# Side-chain swaps in a minibinder against a nitroreductase

The target was a nitroreductase from *Arsenicicoccus*.

Target sequence: MARMRLEDLPATGTCDLTTIGRRSGTERTVEIWFVRVDGAVHVVGTPGPRSWIANLRADPRASLSFGDSEFRVVATEVTDVSAREHVARGAWDVQPWYTAQGHSIDDWVARSPMVRLALTP

Starting minibinder: DDDEDDDNPRSPEGRENFLKNLEKAMKTGDRELLKIMLKVAEQGSKDENPVVREFWQIMKEILEEYLKR

Modelled complex:
Amino acid sequence: MARMRLEDLPATGTCDLTTIGRRSGTERTVEIWFVRVDGAVHVVGTPGPRSWIANLRADPRASLSFGDSEFRVVATEVTDVSAREHVARGAWDVQPWYTAQGHSIDDWVARSPMVRLALTP
Amino acid sequence: DDDEDDDNPRSPEGRENFLKNLEKAMKTGDRELLKIMLKVAEQGSKDENPVVREFWQIMKEILEEYLKR
């Protein structure tokens, strides 16, 4: 009995995120961290551009794979500056990898890709 | 290379970046950062992939030894 629900994911972990390529229309998969902030699962990257968030801006449907579980999700980009700081600091609290990378909070707020994931209705 | 892998402890790039940051932190004696880096190594030392796990076990040992003093 090992089928997890999205709300059963740990505070952080490495997952596979599959998005729809905006140019090709085919699935693209990257290995990435997820973090839980305010009870919601987020996917964030260190500051810099990423294809996966560009894909999600064009088509917010995705799947998230963790362990033996797969979730069909819809991504909402975190765009508000205050919300971006909150998400970044929440990620730093649960995932020491992010804290160890040497980027400032201002750099994260300005340039980190951030989405919140919810199950597809 | 159409997609950039995210920088994380399971990738070769993430491990290379960790080593660069570790060298800097040891050179400056930044013990608080080194304690955070030990937490990263502790996470990775439990990885299911034996190549990833071995790297982080070595990092954990290096950091533990450094921080004993």

All structures and effects on binding described here were computed, not measured.

## Variant 1

Swapping Ile36 to Leu and Gln43 to Val, both in binder helix 3, gave lower predicted affinity than the starting design, which remained the baseline. Ile36 had rested against target Thr99 and Ala100, while Gln43 had hydrogen-bonded to target Gln95. The variant could not be placed reliably on the target. Valine cannot make that side-chain hydrogen bond, and leucine branches differently from isoleucine, so either swap could have been responsible.

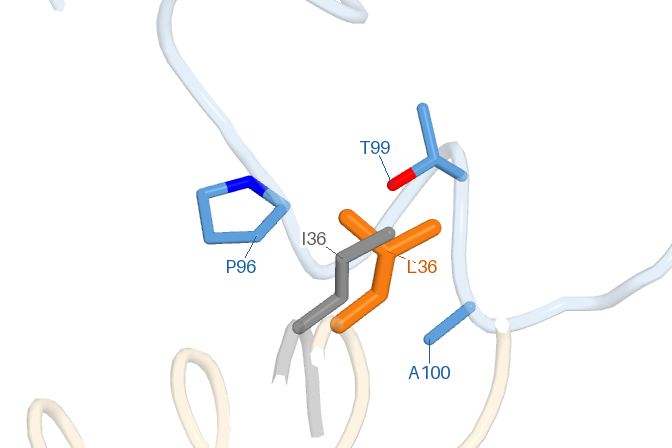
Binder Ile36 to Leu, with the old side chain in gray, the new one in orange, and target Pro96, Thr99 and Ala100 in blue. These views use one predicted model apiece and draw its polar contacts as dashes; the text follows the consensus of the predictions, so the two can differ.

## Variant 2

Arg10 to Lys, in the loop after binder helix 1, seemed to leave predicted affinity intact. Lysine kept the salt bridge to target Glu31 and the packing against target Thr14, although it no longer packed against Glu31. Nearby, binder Asn8 left target Trp33 and moved its hydrogen bond from the backbone of Glu31 to the side chain. Either positive residue apparently served here, and the baseline kept arginine.

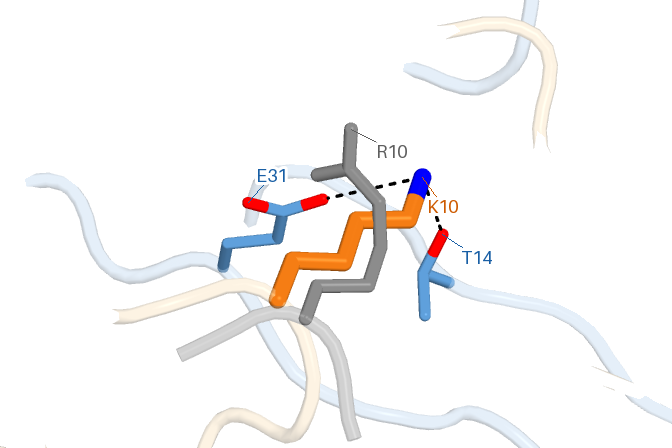
Arg10 to Lys beside target Thr14 and Glu31.

## Variant 3

Pro9 to Glu with Val40 to Glu, compared with the baseline, was predicted to reduce affinity. Pro9 in the binder loop had lain against target Trp33 and Trp97, and Val40 in helix 3 against target Pro96 and Trp97. No dependable binding mode emerged, and the pair was dropped. Burying carboxylates against these rings would probably cost them their water without supplying a countercharge.

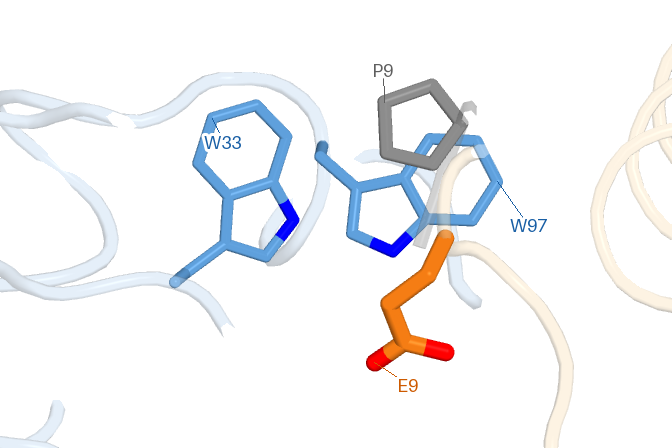
Pro9 to Glu, overlaid on the earlier pose, with target Trp33 and Trp97.

## Variant 4

Binding was computed for Asp2 to Gly in binder helix 1, which neither helped nor hurt. The salt bridge to target Arg28 disappeared, and glycine made no lasting contact. Binder Asn8 and Arg10 also lost some contact with target Glu31. The salt bridge thus appeared dispensable, as ion pairs near a chain end often are. The baseline was unchanged.

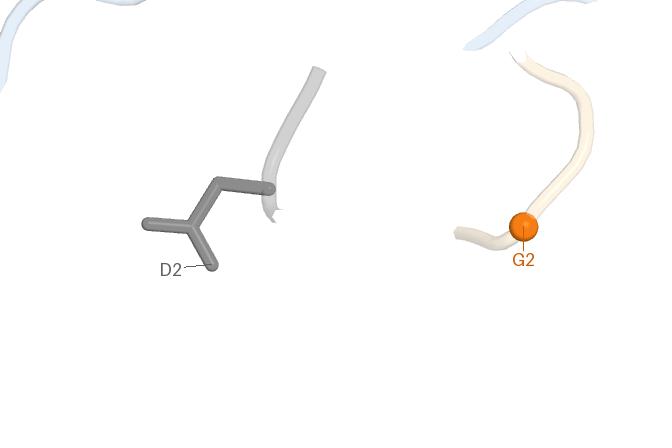
Asp2 to Gly, with the old binder overlaid on the new pose and no target residue near enough to draw.

## Variant 5

The variant combining Arg10 to Lys and Phe18 to Leu, modelled with the target, was seemingly a weaker binder and was set aside. Phe18 in binder helix 2 had packed against target Trp97; the new complex was too uncertain to read. Since Lys10 alone had been tolerated, suspicion fell on losing the aromatic ring, though an effect of the combination remained possible.

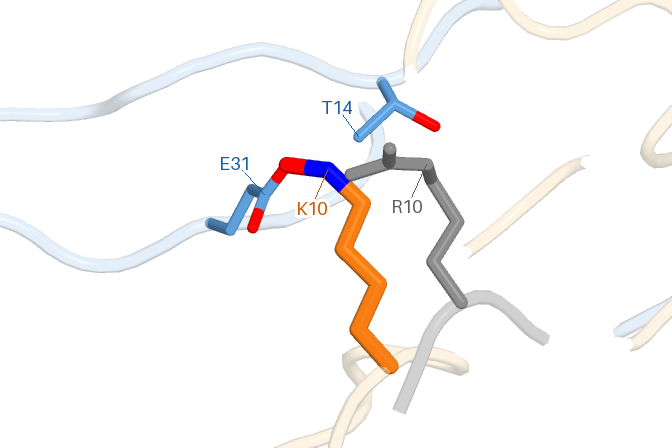
Arg10 to Lys with target Thr14 and Glu31.

## Variant 6

With Arg10 to Thr and Leu33 to Phe, predicted affinity was lower than the baseline's, and neither swap was kept. The binder found no convincing placement. Threonine, short and neutral, could not reproduce the loop's salt bridge to target Glu31. In binder helix 3, phenylalanine may also have been too bulky where leucine had met target Ala100.

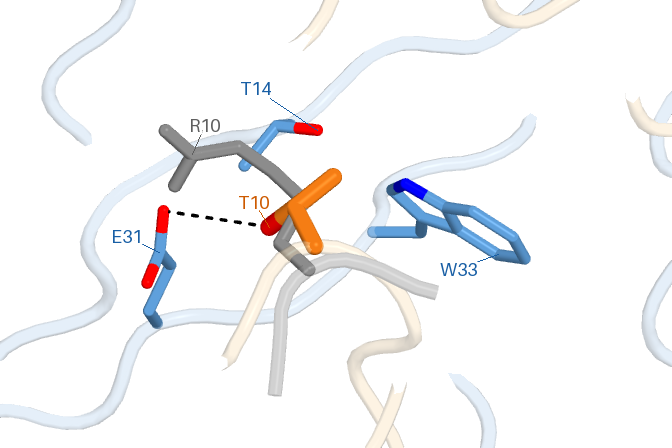
Arg10 to Thr near target Thr14, Glu31 and Trp33.

## Variant 7

Glu4 to Gln with Asn8 to Ala seemed to diminish predicted affinity, so the baseline stood. Glu4 in binder helix 1 had lacked a steady partner, whereas Asn8 in the loop had hydrogen-bonded to the backbone of target Glu31 and leaned on target Trp33. Removing the asparagine amide was a plausible cause, but the swaps were not separated and the new pose was unreliable.

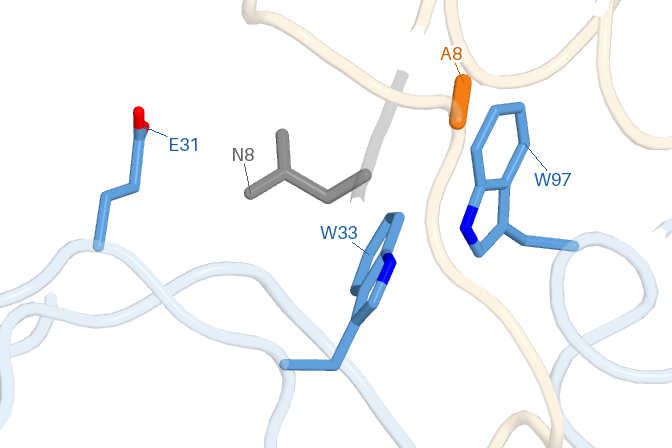
Asn8 to Ala, overlaid on the earlier pose, with target Glu31, Trp33 and Trp97.

## Variant 8

Asp6 to Glu and Asp7 to Phe, both in binder helix 1, were together predicted to reduce affinity relative to the baseline and were discarded. Asp6 had only grazed target Glu31, and Asp7 had made a backbone hydrogen bond to target Trp97. New contacts could not be assigned with confidence. Replacing a small acid with a large ring was the more drastic change, and perhaps the more disruptive.

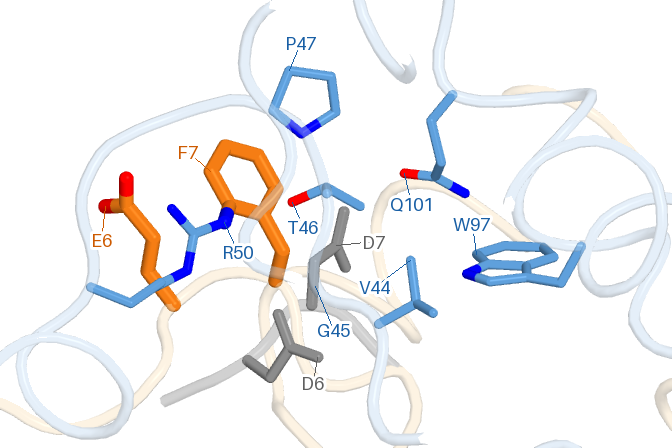
Asp7 to Phe and Asp6 to Glu with target Val44, Gly45, Thr46, Pro47, Arg50, Trp97 and Gln101.

## Variant 9

Binding was evaluated for Val40 to Thr in binder helix 3, which hurt it in the prediction and left no trustworthy pose. Threonine has nearly the shape of valine, but carries a hydroxyl in place of a methyl group. This single swap therefore suggested that target Pro96 and Trp97 needed a nonpolar partner here. Valine stayed.

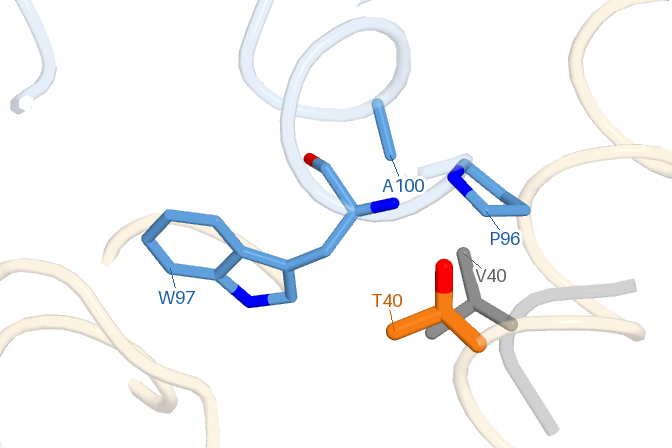
Val40 to Thr facing target Pro96, Trp97 and Ala100.

## Variant 10

Modelled in complex with the target, the variant with Asp6 to Leu and Lys39 to Gln was seemingly a stronger binder. In binder helix 1, position 6 traded a faint contact with target Glu31 for faint ones with target Arg50 and Trp97. In helix 3, Gln39 packed against target Pro96 as lysine had. Binder Asn8 shifted as it had in variant 2.

Removing a negative charge near Glu31 may have eased repulsion, but neither swap was tested alone. Both entered the new baseline.

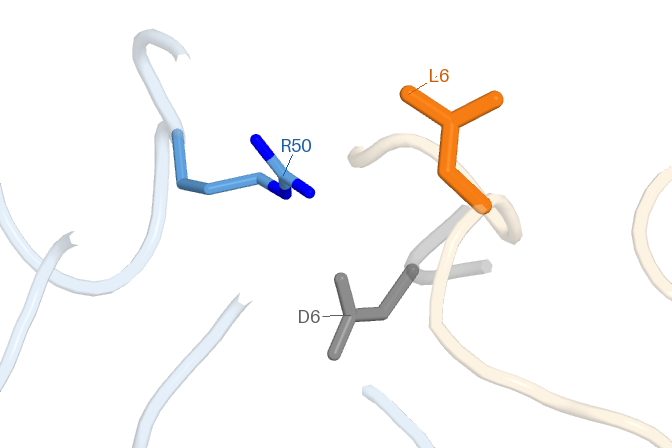
Asp6 to Leu near target Arg50, with the old binder overlaid on the new pose.

## Variant 11

Phe18 to Tyr with Val40 to Trp gave far lower predicted affinity than the new baseline and was rejected. In the starting design, both binder positions had met target Trp97, from helices 2 and 3 respectively. The variant had no well-defined placement. Tryptophan probably overfilled the space that valine occupied, although the added tyrosine hydroxyl could also have contributed.

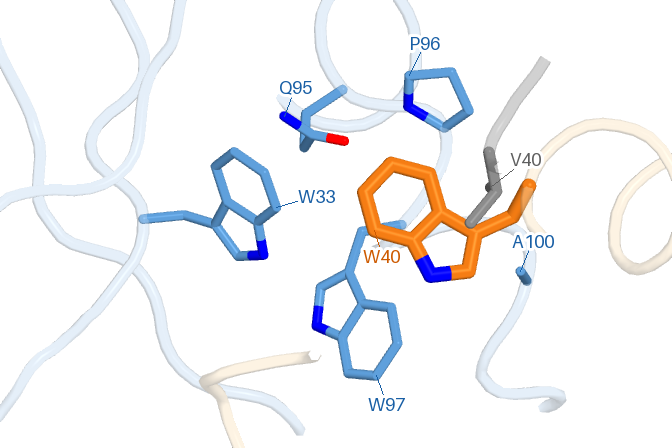
Val40 to Trp among target Trp33, Gln95, Pro96, Trp97 and Ala100.

## Variant 12

Asp3 to Arg in binder helix 1 seemed to leave computed affinity intact. Aspartate had brushed target Arg50 and Ser51, and arginine brushed target Pro49 and Arg50. Binder Asp2 gained a hydrogen bond to Ser51, while binder Asp1 lost a salt bridge to target Arg28. Position 3 was perhaps too loosely engaged in this baseline for charge reversal to matter. The swap was not adopted.

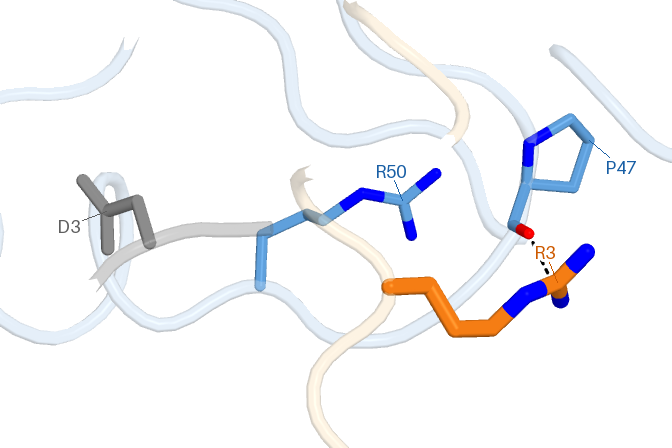
Asp3 to Arg near target Pro47 and Arg50, with the old binder overlaid on the new pose.

## Variant 13

Glu4 to Asp with Glu61 to Lys, compared with the baseline, was predicted to enhance affinity greatly. In binder helix 1, Glu4 had only skimmed target Arg50 and Ser51. Asp4 nestled against target Val30, Ser51 and Trp52 and hydrogen-bonded to the backbone of the latter two. Binder Gln43 also gained packing against target Trp33, while binder Asp1 lost its salt bridge to target Arg28.

Position 61 in binder helix 4 had no stable contact before or after. The contacts therefore pointed to the shorter acid placing its carboxylate well against the target backbone, though an indirect contribution from Lys61 could not be excluded. Both swaps were carried forward.

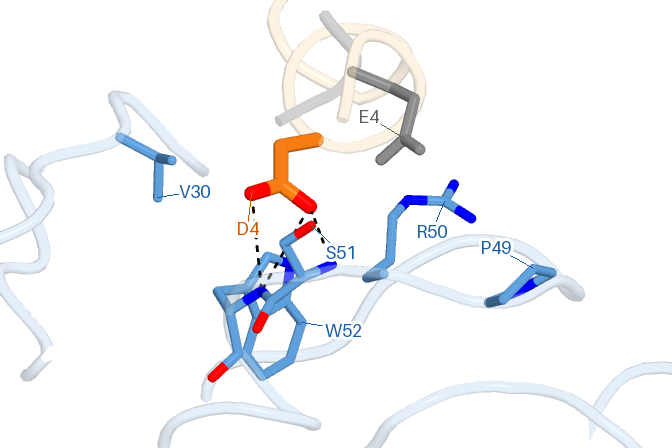
Glu4 to Asp with target Val30, Pro49, Arg50, Ser51 and Trp52.

## Variant 14

Binding was computed for Met37 to Gly in binder helix 3, which weakened it. Both residues made only marginal contact with target Ala100, so the contacts did not explain the loss. Glycine may have destabilized the helix or removed packing within the binder. Methionine was retained.

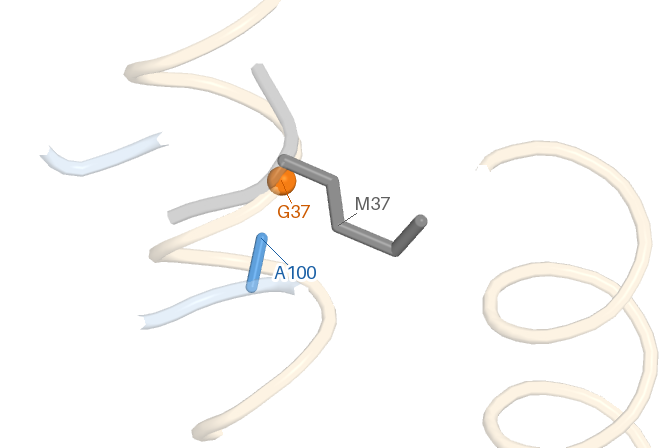
Met37 to Gly near target Ala100.

## Variant 15

The variant with Leu6 to Met and Ile36 to Leu was, as modelled, a far weaker binder and was not kept. In binder helix 1, Met6 preserved the light contacts with target Arg50 and Trp97. In helix 3, Leu36 still met target Thr99 and Ala100 but lost target Pro96. Binder Arg10 and Gln43 stopped packing against target Glu31 and Trp33 respectively, although binder Asp7 gained a backbone hydrogen bond to Trp97. Isoleucine's branching may have fitted this surface better, consistent with variant 1, but Leu36 was never tested alone.

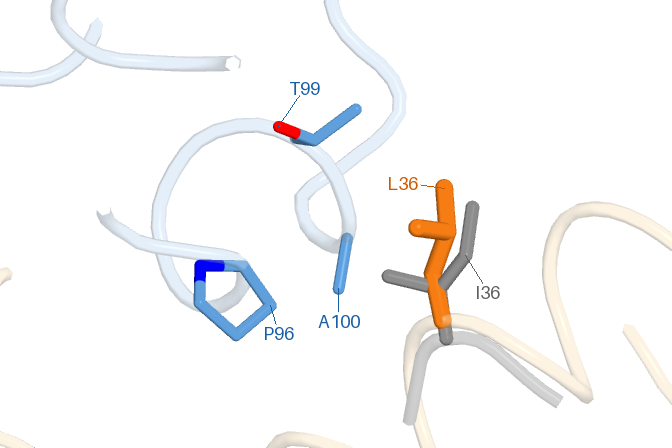
Ile36 to Leu against target Pro96, Thr99 and Ala100.

## Variant 16

For Arg10 to Lys with Met37 to Glu, predicted affinity was lower, and the baseline held. Lys10 kept the loop's salt bridge to target Glu31 and added packing against target Thr14. Glu37 still only grazed target Ala100, whose backbone gained a hydrogen bond from binder Asn21. These contacts offered no reason for a decline. Together with variants 2 and 14, the result hinted that Met37 supported the binder's own structure.

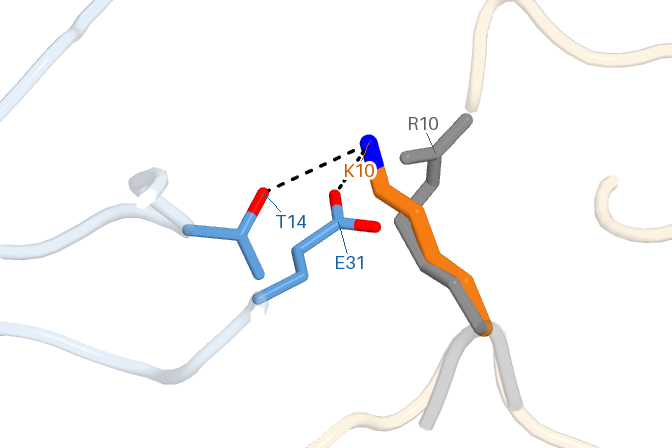
Arg10 to Lys alongside target Thr14 and Glu31.

## Variant 17

Trp56 to Tyr in binder helix 4 seemed to enhance predicted affinity and joined the baseline. Although Trp56 had touched target Trp97 in the starting design, it had no persistent target contact by this stage, and neither did tyrosine. Direct contacts thus left the gain unexplained. The smaller ring may have let the binder's helices settle more favorably.

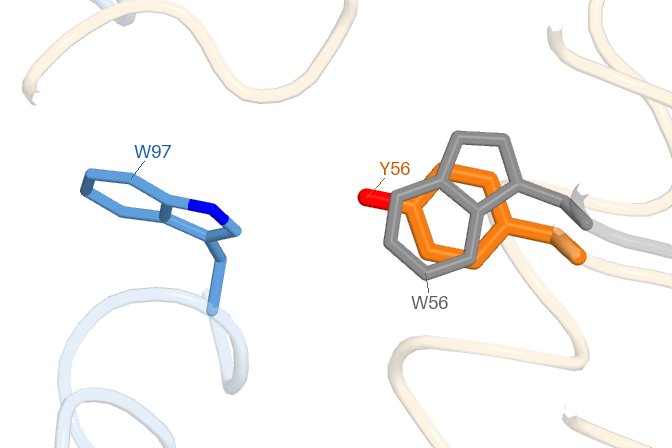
Trp56 to Tyr with target Trp97.

## Variant 18

Asp3 to Arg with Gln43 to Lys was predicted to reduce affinity sharply from the baseline, and the pair was dropped. In binder helix 1, Arg3 kept a backbone hydrogen bond to target Arg50 but brought two positive charges together. In helix 3, Lys43 lost glutamine's packing against target Trp33 and its hydrogen bond to target Gln95.

Elsewhere, binder Asp7 lost packing against Arg50 and a hydrogen bond to target Trp52, and binder Gln39 left target Pro96. New contacts with target Glu31, Trp97 and Tyr98 apparently did not compensate. The earlier tolerance of Arg3 implicated Lys43, although repulsion may have mattered more in this baseline.

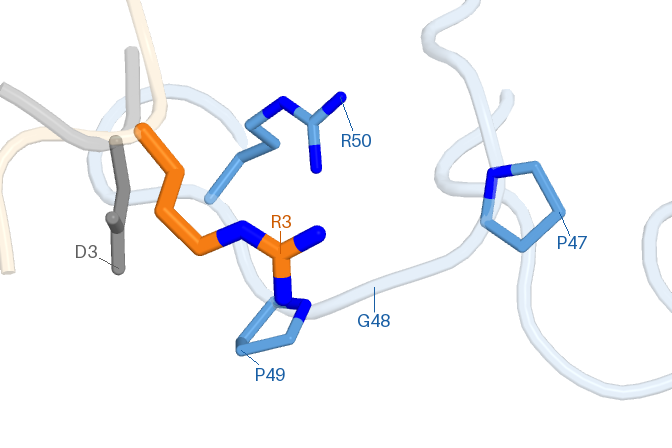
Asp3 to Arg beside target Pro47, Gly48, Pro49 and Arg50.

## Variant 19

Binding was evaluated for Leu6 to Met with Gln43 to Asn, which hurt it badly in the prediction. Binder Leu6 had packed against target Arg50, whereas methionine only brushed that residue and target Trp97. Binder Asn43 kept an amide but held neither target Trp33 nor Gln95, probably for lack of reach. Binder Asp7 lost the same contacts as in variant 18, while binder Asn8 and Asn21 gained contacts with target Glu31 and Gln101 respectively. Met6 had also featured in variant 15, so both swaps remained suspect, and neither was kept.

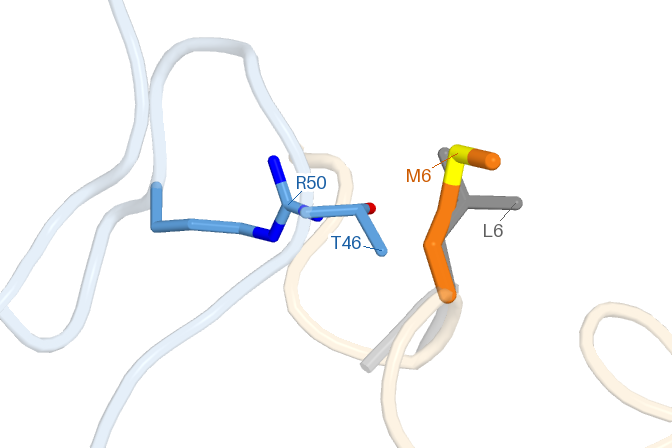
Leu6 to Met near target Thr46 and Arg50.

## The final design and what the target favored

The best design was variant 17, with far stronger predicted binding than the start and a confidently modelled interface. It carried Glu4 to Asp, Asp6 to Leu, Lys39 to Gln, Trp56 to Tyr and Glu61 to Lys.

Final sequence: DDDDDLDNPRSPEGRENFLKNLEKAMKTGDRELLKIMLQVAEQGSKDENPVVREFYQIMKKILEEYLKR

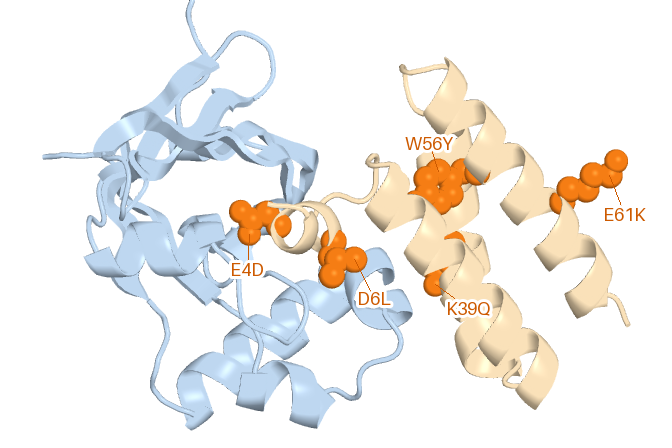
The final complex, with the target in pale blue, the binder in pale orange and side chains that differ from the start as orange spheres.

The predictions favored closely fitted nonpolar side chains against target Trp33 and the stretch from target Pro96 to Ala100. Binder Pro9, Leu33, Ile36 and Val40 covered this surface, with the clearest evidence for valine at position 40. At its edge, binder Gln39 met Pro96, and binder Gln43 was long enough to reach both Trp33 and target Gln95. Every variant that replaced Gln43 fared worse, though each carried a second swap.

On the polar side, the predictions favored short acids in binder helix 1. Asp4 bonded to the backbone of target Ser51 and Trp52, while Asp7 bonded to target Thr46 and Trp52 and paired with target Arg50, against which Leu6 packed. Target Glu31 was met by binder Asn8 and a positive residue at position 10, and target Gln101 by the amides of binder Asn17 and Asn21. With little or no direct contact in the later designs, binder Met37 and Tyr56 were also preferred.

The predictions argued against a polar residue at binder position 40 and glycine at 37. Less certainly, because the swaps came in pairs, they disfavored bulky rings at 7, 33 and 40, acids at 9 and 37, methionine at 6, leucine at 36, and loss of Asn8, Phe18 or the charge at 10.